Interviewer: The target is an ANTAR domain-containing protein from Arthrobacter: MRGSIMETYPFVDAGMWELKYQELLLRFEQERAKVGQLYEALASRDVIGQAKGVLMERHRLDADSAFQLLMLASSRTNLKLHEVARKLVTTGVLVAPEP

The starting antibody Fv, with each chain numbered sequentially, is: VH: DVQLQESGPSLVKPSQTLSLTCSVTGDSITDWHWSWIRKFPGNRLEYMGYVYVGYPPGYNPSLKSRISITRDTSKNQYYLDLNSVTTEDTATYYCANGSGIYWGQGTLVTVSA VL: DIVLTQSPATLSVTPGNSVSLSCRASQSISDYLHWYQQKSHESPRLLIKAASTRESGIPSRFSGSGSGTDFTLSINSVETEDFGMYFCQQFVTALWTFGGGTKLEIK

The predicted pose of the binder on its target:
Amino acid sequence: MRGSIMETYPFVDAGMWELKYQELLLRFEQERAKVGQLYEALASRDVIGQAKGVLMERHRLDADSAFQLLMLASSRTNLKLHEVARKLVTTGVLVAPEP
Amino acid sequence: DVQLQESGPSLVKPSQTLSLTCSVTGDSITDWHWSWIRKFPGNRLEYMGYVYVGYPPGYNPSLKSRISITRDTSKNQYYLDLNSVTTEDTATYYCANGSGIYWGQGTLVTVSA
Amino acid sequence: DIVLTQSPATLSVTPGNSVSLSCRASQSISDYLHWYQQKSHESPRLLIKAASTRESGIPSRFSGSGSGTDFTLSINSVETEDFGMYFCQQFVTALWTFGGGTKLEIK
């Protein structure tokens, strides 16, 4: 015969549920920020891909060499890689002299 | 301002894996390529490799079979793992940004039995 | 592999005198060379970027010159805070290489 089912639920007060709710809200905001960061990273990767394509065509480079040229320009100018890439895509000019 | 700080054990036994963390504040690690460099006793500097989030890392060929550089964007950290260490891996380890302007303070790792 | 050879290995100087440090590359690296200073118990500090451009906050007594394979770091009127290690570094490739360093010490 099955035992009673009504008595297995422990008492918890409203303050405990409020703390759990605030914990879940914090975790939700953290995950939402993480998703935002991932979308920004994806957009940065897209413009870097476009810039690599420009350099691959302009200089007959493979993708790794084109990426390294962007890294060199970033290192030389102290600009973020996606900024170097975006400037190349929008202006057609790599912001650092080629070696 | 961007700040980098290395952390990890100061003593590692031969044949084990040396594991270090670089914690970055003041910017997102997704926005730069990031480096590991070490300085041996006798003041010789060796570039170990780099990582750019979302792309394959680049490694010094002399370390390629033993080195791994990874990252965790949620913690804004990147990592060095160096496998199968020997006493010749005793060095001060630095993390640095891709332009060489921002460096961590360095952490001495001694490999000793 | 690009090898950077620094000379001399050690340079003793009386404060107030001027010195020049040499870095030679095994192949042309254009002007893709940095100079770093590293004092005891400190991290490397970027002095000169791209062979000749002084980094922000670096005293004007430091200057760099050269292109291709031969590079020079000049320190005009050396001060006592200038002694330490000096390294050149190529960045023409994504995998950096460093010179062996020059130790600048007080005579």
């Amino acid at each position: 015969m099955r035992g009673s089912i009504m008595e297995t639920y422990p008492f918890v007060d409203a303050g405990m549920w409020e703390l759990k709710y605030q914990e879940l809200l914090l975790r939700f905001e953290q995950e939402r920020a993480k998703v935002g960061q991932l979308y920004e990273a994806l957009a940065s990767r897209d413009v870097i891909g476009q810039a690599k394509g420009v350099l691959m065509e302009r200089h007959r480079l493979d993708a790794d060499s084109a990426f390294q040229l962007l890294m060199l320009a970033s290192s030389r100018t102290n600009l973020k890689l996606h900024e170097v890439a975006r400037k190349l895509v929008t202006t057609g000019v790599l912001v650092a002299p080629e070696p | 301002d961007v700040q980098l700080q290395e952390s990890g054990p100061s003593l590692v036994k031969p044949s084990q894996t040396l594991s270090l963390t670089c914690s970055v504040t003041g910017d997102s690690i997704t926005d730069w390529h990031w480096s590991w460099i070490r300085k041996f006793p006798g003041n010789r500097l060796e570039y170990m490799g780099y990582v750019y989030v979302g792309y394959p890392p680049g490694y010094n060929p002399s370390l390629k079979s033993r080195i791994s550089i990874t990252r965790d964007t949620s913690k804004n950290q990147y990592y060095l793992d160096l496998n199968s260490v020997t006493t010749e891996d005793t060095a001060t380890y630095y993390c640095a940004n891709g332009s060489g302007i921002y460096w961590g303070q360095g952490t001495l790792v001694t490999v000793s039995a | 592999d690009i090898v950077l050879t620094q000379s001399p290995a050690t340079l003793s100087v009386t404060p107030g005198n001027s010195v020049s440090l040499s870095c030679r590359a095994s192949q042309s690296i254009s002007d893709y060379l940095h100079w770093y200073q590293q004092k005891s118990h400190e991290s490397p500090r970027l002095l000169i970027k791209a062979a000749s451009t002084r980094e922000s906050g670096i005293p004007s007594r430091f200057s760099g010159s050269g292109s291709g394979t031969d590079f020079t770091l000049s320190i005009n009127s050396v001060e006592t805070e200038d002694f330490g290690m000096y390294f050149c570094q190529q960045f023409v490739t994504a995998l950096w290489t460093f010179g062996g360093g020059t130790k600048l010490e007080i005579k």

Designer: All structures and binding effects here are computed estimates that still need experimental confirmation.

Interviewer: The first round is light-chain A to V at position 94, in CDR-L3. I claim it is predicted to bind better than the starting design. Agree or disagree?

Designer: Agree, it is predicted to bind better. Alanine reaches only target Q68, while valine also meets M71 and L72. The larger nonpolar side chain probably covers this greasy helical patch more fully. This variant becomes the reference, the design that further mutations build on.

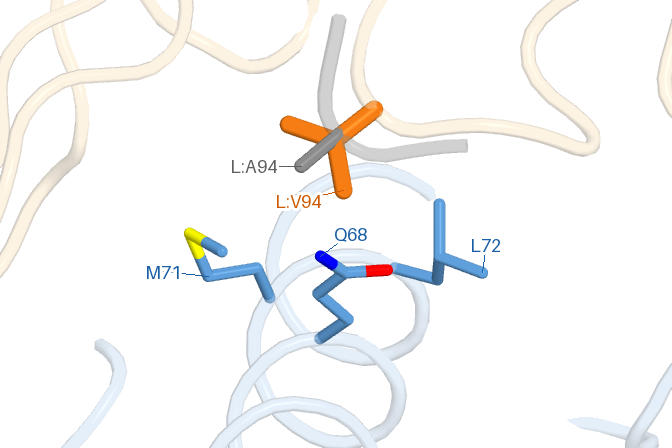
Light-chain A to V at position 94, with the old side chain gray, the new one orange and target Q68, M71 and L72 blue. Here and below, any dashes link polar atoms that lie close in one sampled model; only those that persist from model to model count as bonds in the text.

Interviewer: Next come heavy-chain H to S at position 33, light-chain Y to F at 32 and light-chain V to S at 94. Do they impair predicted binding?

Designer: Yes, severely. In the reference, heavy-chain H33 touches target M71 and hydrogen-bonds to S75, while light-chain Y32 hydrogen-bonds to the target's P97 backbone. The mutations remove that imidazole and hydroxyl, along with V94's nonpolar surface. The variant has no reliable placement, so I cannot apportion blame.

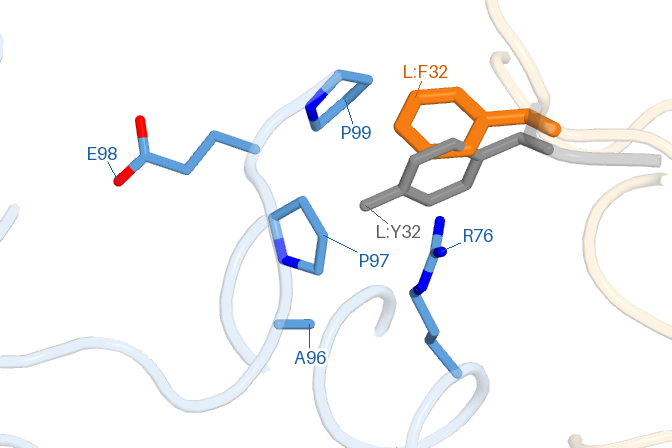
Light-chain Y to F at position 32, laid onto the earlier pose, near target R76 and A96 through P99.

Interviewer: Is light-chain F to Y at position 91 expected to enhance or reduce affinity?

Designer: It is expected to reduce it. Both rings lie against target R76, but light-chain Y32 loses its hold on target P97 and P99, and heavy-chain D31 loses a backbone hydrogen bond to target L81. The added hydroxyl may unsettle nearby packing, so F91 stays.

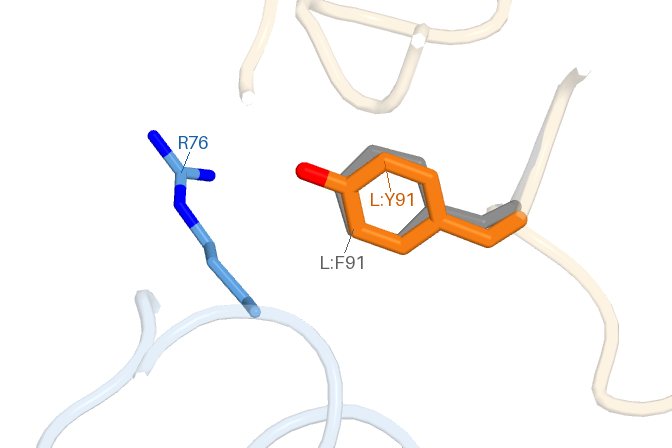
Light-chain F to Y at position 91, beside target R76.

Interviewer: Up, down or flat: where does heavy-chain W to Y at position 32, in CDR-H1, send predicted binding?

Designer: Up. Tryptophan rests against the target loop at N78, L79 and K80. Tyrosine keeps L79 and K80, reaches S74 and hydrogen-bonds to N78. The backbones of heavy-chain S28 and T30 also gain hydrogen bonds to target K80, although heavy-chain H33's contacts fade. The smaller ring may let CDR-H1 settle closer. This is the new reference.

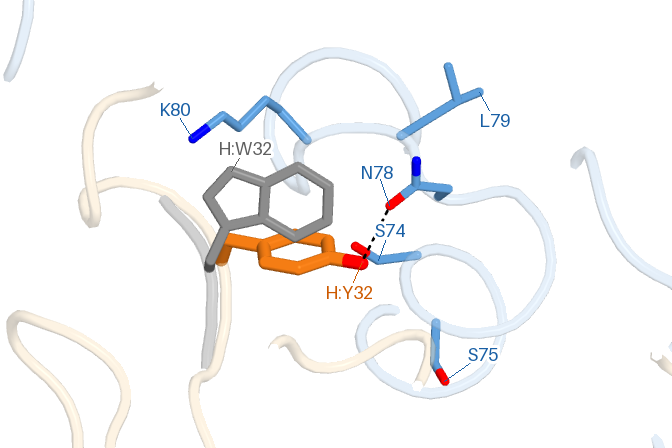
Heavy-chain W to Y at position 32, among target S74, S75, N78, L79 and K80.

Interviewer: Now three CDR-H3 mutations: heavy-chain N to D at position 97, G to S at 98 and I to L at 101. True or false: predicted binding is weaker than the reference's.

Designer: False; it is about the same. Residue 97 only grazes target N78 either way. S98 leans on target S75 in place of glycine's backbone hydrogen bond, and L101 gives up isoleucine's contact with N78. CDR-H2 gains contacts with target R45 while CDR-H1 loses bonds to K80, perhaps an even trade. The reference stands.

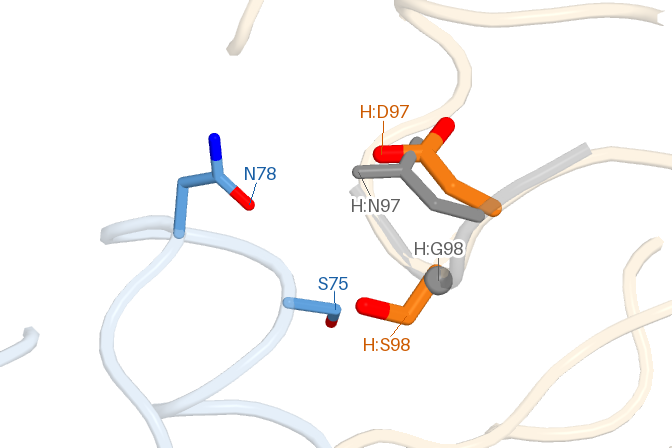
Heavy-chain G to S at position 98 and N to D at 97, near target S75 and N78.

Interviewer: With heavy-chain H to M at position 33, Y to D at 55 and S to G at 99, is the antibody predicted to bind more tightly?

Designer: No, far less tightly. H33 is marginal in the reference, but Y55 lies against target F67 and S99 hydrogen-bonds to target N78. Putting a charge beside F67 and deleting that hydroxyl could both hurt, though the modelled complex is too uncertain to tell. None is kept.

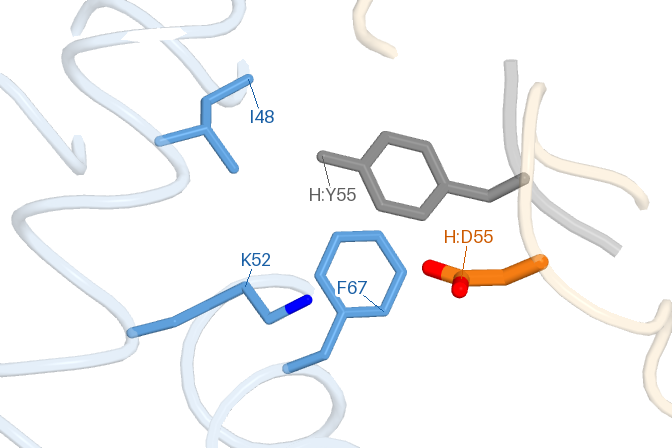
Heavy-chain Y to D at position 55, near target I48, K52 and F67.

Interviewer: Take heavy-chain Y to R at position 50, Y to I at 52 and S to T at 99. Suppose I say the predictions favor this over the reference.

Designer: I disagree; it is predicted to bind much worse. In the reference, Y50 covers target M71, Y52 meets F67 and L81, and S99 bonds to N78. Arginine may suit that nonpolar surface poorly, but three residues change and no dependable binding mode emerges, so that is conjecture.

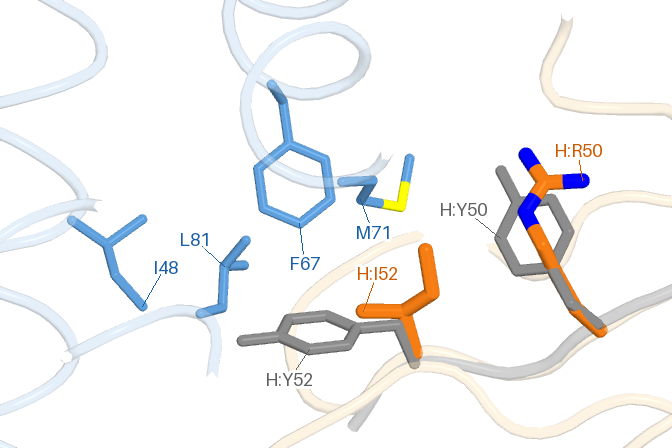
Heavy-chain Y to I at position 52 and Y to R at 50, laid onto the earlier pose, near target I48, F67, M71 and L81.

Interviewer: Does heavy-chain Y to N at position 32 impair modelled binding?

Designer: Yes. Tyrosine spans target S74, L79 and K80 and bonds to N78, whereas asparagine only brushes S74 and K80. Heavy-chain T30 also loses its bond to K80. A short polar group apparently cannot replace the ring's broad surface, so Y32 stays.

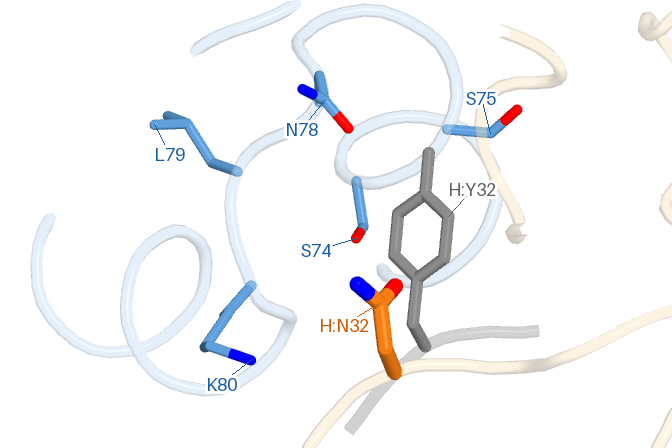
Heavy-chain Y to N at position 32, among target S74, S75, N78, L79 and K80.

Interviewer: What about heavy-chain Y to F at position 32, Y to L at 52 and Y to W at 102: enhancing or reducing?

Designer: Expected to be enhancing. F32 fits against target S74, N78, L79 and K80 without tyrosine's hydrogen bond. L52 keeps target F67 and exchanges L81 for M71, a natural partner for leucine. Residue 102 stays at the fringe of N78, while heavy-chain G54 and Y55 pick up target R45. No single mutation can take the credit, and all three enter the reference.

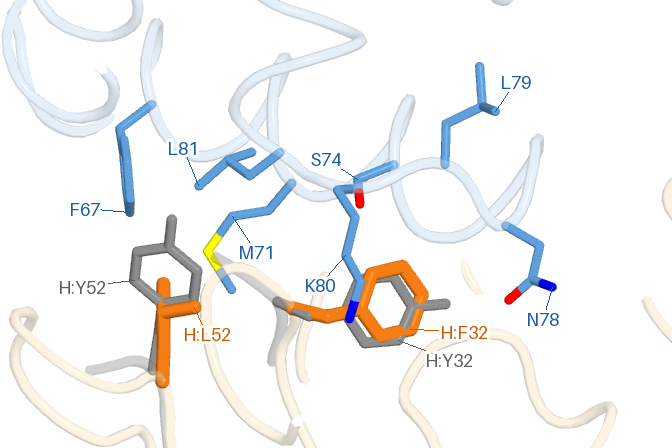
Heavy-chain Y to F at position 32 and Y to L at 52, with target F67, M71, S74 and N78 through L81.

Interviewer: Next are heavy-chain F to H at position 32, heavy-chain G to Y at 54 and light-chain F to I at 91. Is predicted binding up, down or flat?

Designer: Sharply down. Heavy-chain H32 retains only target K80, and heavy-chain S28 and T30 lose their bonds to that lysine. Y54 spreads over target S44, R45 and I48 in place of glycine's backbone bond to R45, and light-chain I91 adds target S75 and a backbone bond to R76. Those gains may not offset the looser CDR-H1, though the mutations are not separated. The reference holds.

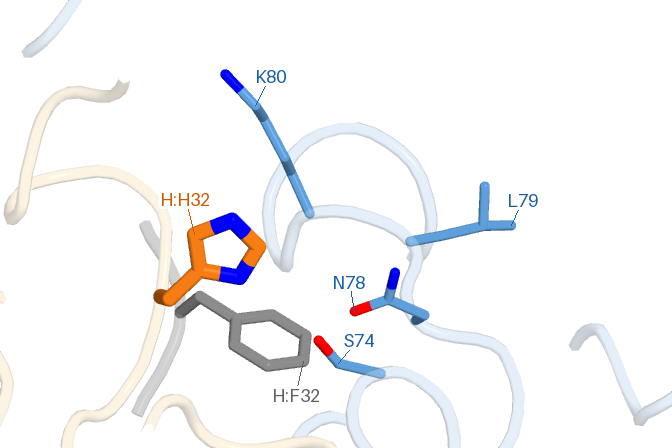
Heavy-chain F to H at position 32, near target S74, N78, L79 and K80.

Interviewer: True or false: heavy-chain T to V at position 30 weakens predicted binding.

Designer: False; it is essentially unchanged. Both residues hydrogen-bond to target K80 through their backbone, which probably explains why the hydroxyl is dispensable. The reference keeps T30.

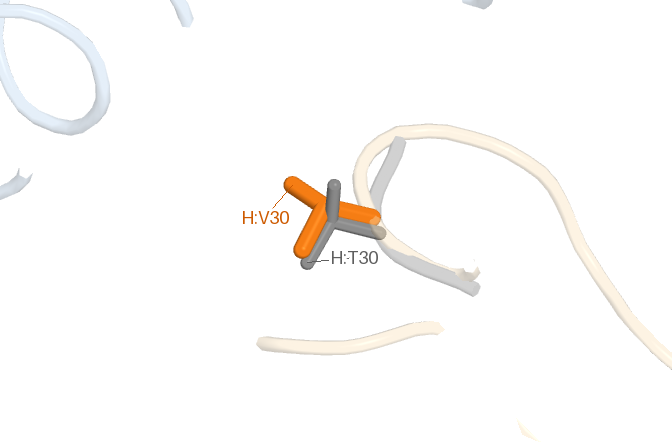
Heavy-chain T to V at position 30, with no target residue close enough to be drawn.

Interviewer: Does heavy-chain Y to R at position 55 give tighter predicted binding?

Designer: No, about as tight. Tyrosine lies against target R45 and F67. Arginine keeps F67 and forms a salt bridge with target D64, but it sits near the like-charged K52, and heavy-chain G54 loses its bond to R45. These effects plausibly cancel, and Y55 stays.

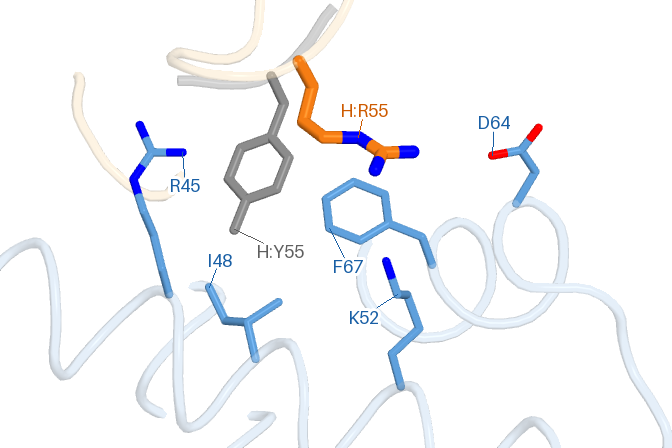
Heavy-chain Y to R at position 55, among target R45, I48, K52, D64 and F67.

Interviewer: My claim is that heavy-chain D to H at position 31 makes a better predicted binder. Do you agree?

Designer: No, it is predicted to bind worse. Aspartate hydrogen-bonds to target S44 and H82. Histidine loses both bonds, though it keeps the K80 contact and the backbone pairing with target L81. Heavy-chain S28 and T30 also let go of K80. The compact carboxylate seems to help seat the whole loop, so D31 remains.

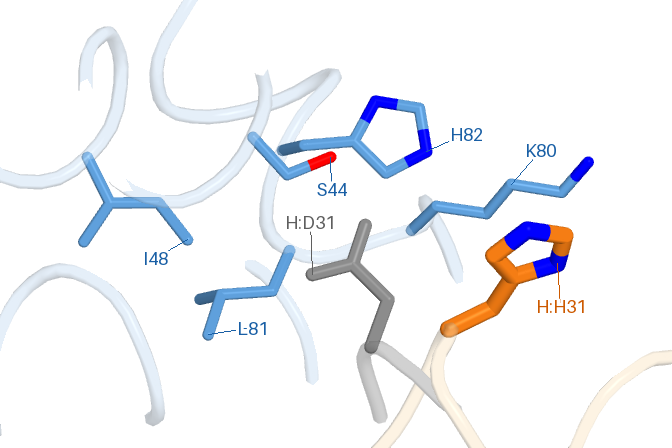
Heavy-chain D to H at position 31, near target S44, I48, K80, L81 and H82.

Interviewer: Does heavy-chain T to L at position 30 impair predicted binding?

Designer: No, it leaves it about level. Leucine makes the same backbone bond to target K80, again suggesting that this side chain matters little. The reference is unchanged.

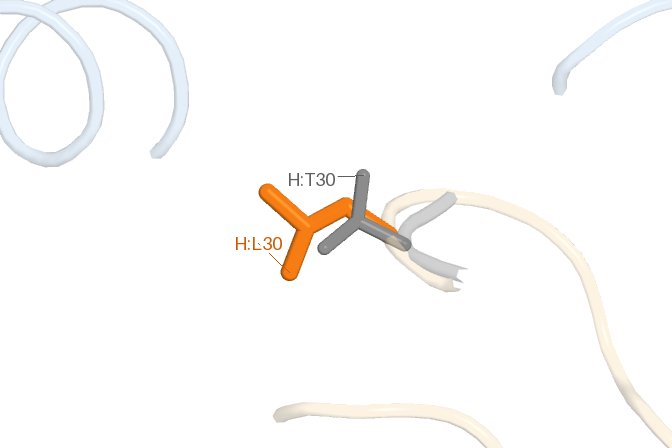
Heavy-chain T to L at position 30, with no target residue near enough to show.

Interviewer: Consider heavy-chain G to L at position 98, light-chain S to T at 30 and light-chain F to I at 91. Should affinity rise or fall?

Designer: It is expected to fall steeply. In the reference, heavy-chain G98 bonds to target S75 through its backbone, light-chain S30 skims target P99, and light-chain F91 rests on R76. Leucine might crowd S75, or losing the ring might cost support at R76. With no trustworthy model of this complex, the cause stays open and the variant is dropped.

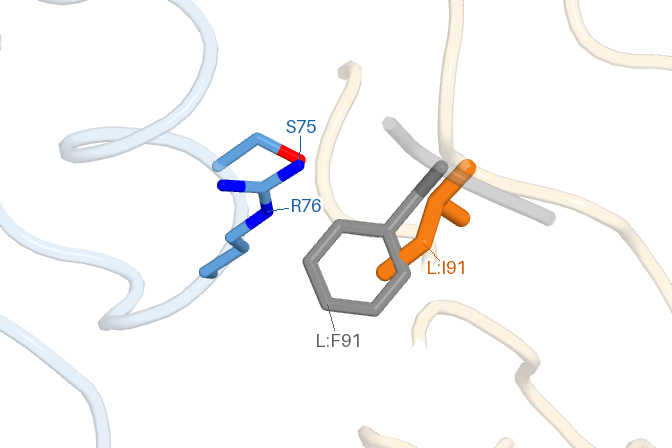
Light-chain F to I at position 91, near target S75 and R76.

Interviewer: Now heavy-chain G to Q at position 98, heavy-chain S to G at 99 and light-chain Y to L at 32. Which way does predicted binding go?

Designer: Far down. Q98 still hydrogen-bonds to target S75, but G99 keeps only a backbone bond to N78, losing serine's packing there and at S75. Light-chain L32 touches target R76 in place of tyrosine's grip on P97 and P99. Several losses probably add up, and none of these mutations is kept.

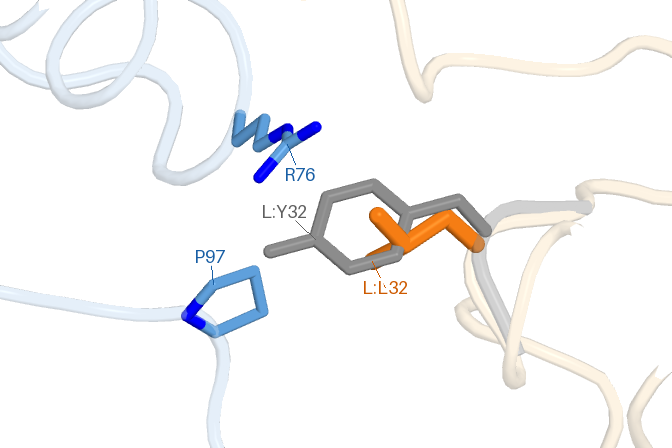
Light-chain Y to L at position 32, with the old binder laid onto the new pose, near target R76 and P97.

Interviewer: True or false: with heavy-chain N to V at position 97, predicted binding falls below the reference's.

Designer: True, and by a wide margin. In this reference, asparagine hydrogen-bonds to target N78, whereas valine makes no lasting target contact. Heavy-chain T30, F32 and Y55 each lose a contact too, despite gains elsewhere. Since aspartate was tolerated in an earlier combination, a small polar residue may help shape CDR-H3 here.

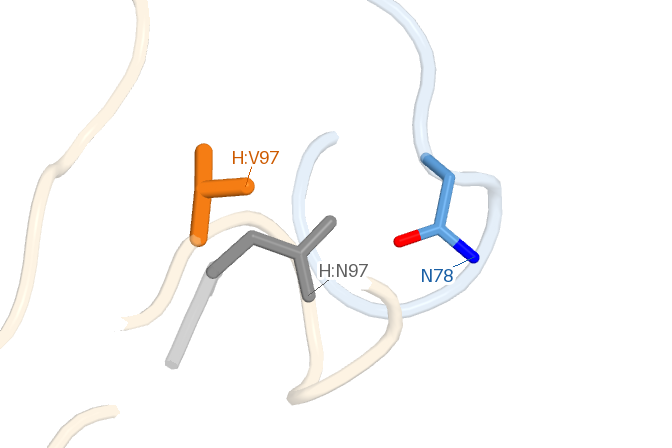
Heavy-chain N to V at position 97, beside target N78.

Interviewer: Which design is best overall?

Designer: The one from round nine, predicted to bind far better than the start. It carries light-chain V94 and heavy-chain F32, L52 and W102: VH: DVQLQESGPSLVKPSQTLSLTCSVTGDSITDFHWSWIRKFPGNRLEYMGYVLVGYPPGYNPSLKSRISITRDTSKNQYYLDLNSVTTEDTATYYCANGSGIWWGQGTLVTVSA VL: DIVLTQSPATLSVTPGNSVSLSCRASQSISDYLHWYQQKSHESPRLLIKAASTRESGIPSRFSGSGSGTDFTLSINSVETEDFGMYFCQQFVTVLWTFGGGTKLEIK

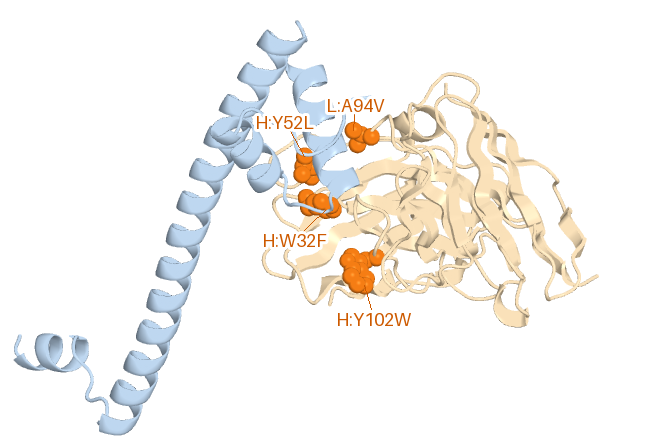
The whole final complex, with the target pale blue, the binder pale orange and side chains that differ from the start as orange spheres.

Interviewer: What does this target want from a binder?

Designer: The predictions favor a CDR-H1 seated against the target's N78 to H82 stretch, with tyrosine or phenylalanine at heavy-chain 32, aspartate at 31 and backbone bonds to target K80. Heavy-chain 30 accepts threonine, valine or leucine. The target's F67, M71 and L72 patch suits nonpolar partners, such as light-chain V94 and heavy-chain Y50 and L52. Small CDR-H3 residues, heavy-chain N97, G98 and S99, supply hydrogen bonds to target S75 and N78. Light-chain F91 supports target R76, and light-chain Y32 holds P97 and P99.

The predictions argue against asparagine at heavy-chain 32, histidine at heavy-chain 31, valine at heavy-chain 97 and tyrosine at light-chain 91. They also favor caution with mutations that disturb several of these contacts at once.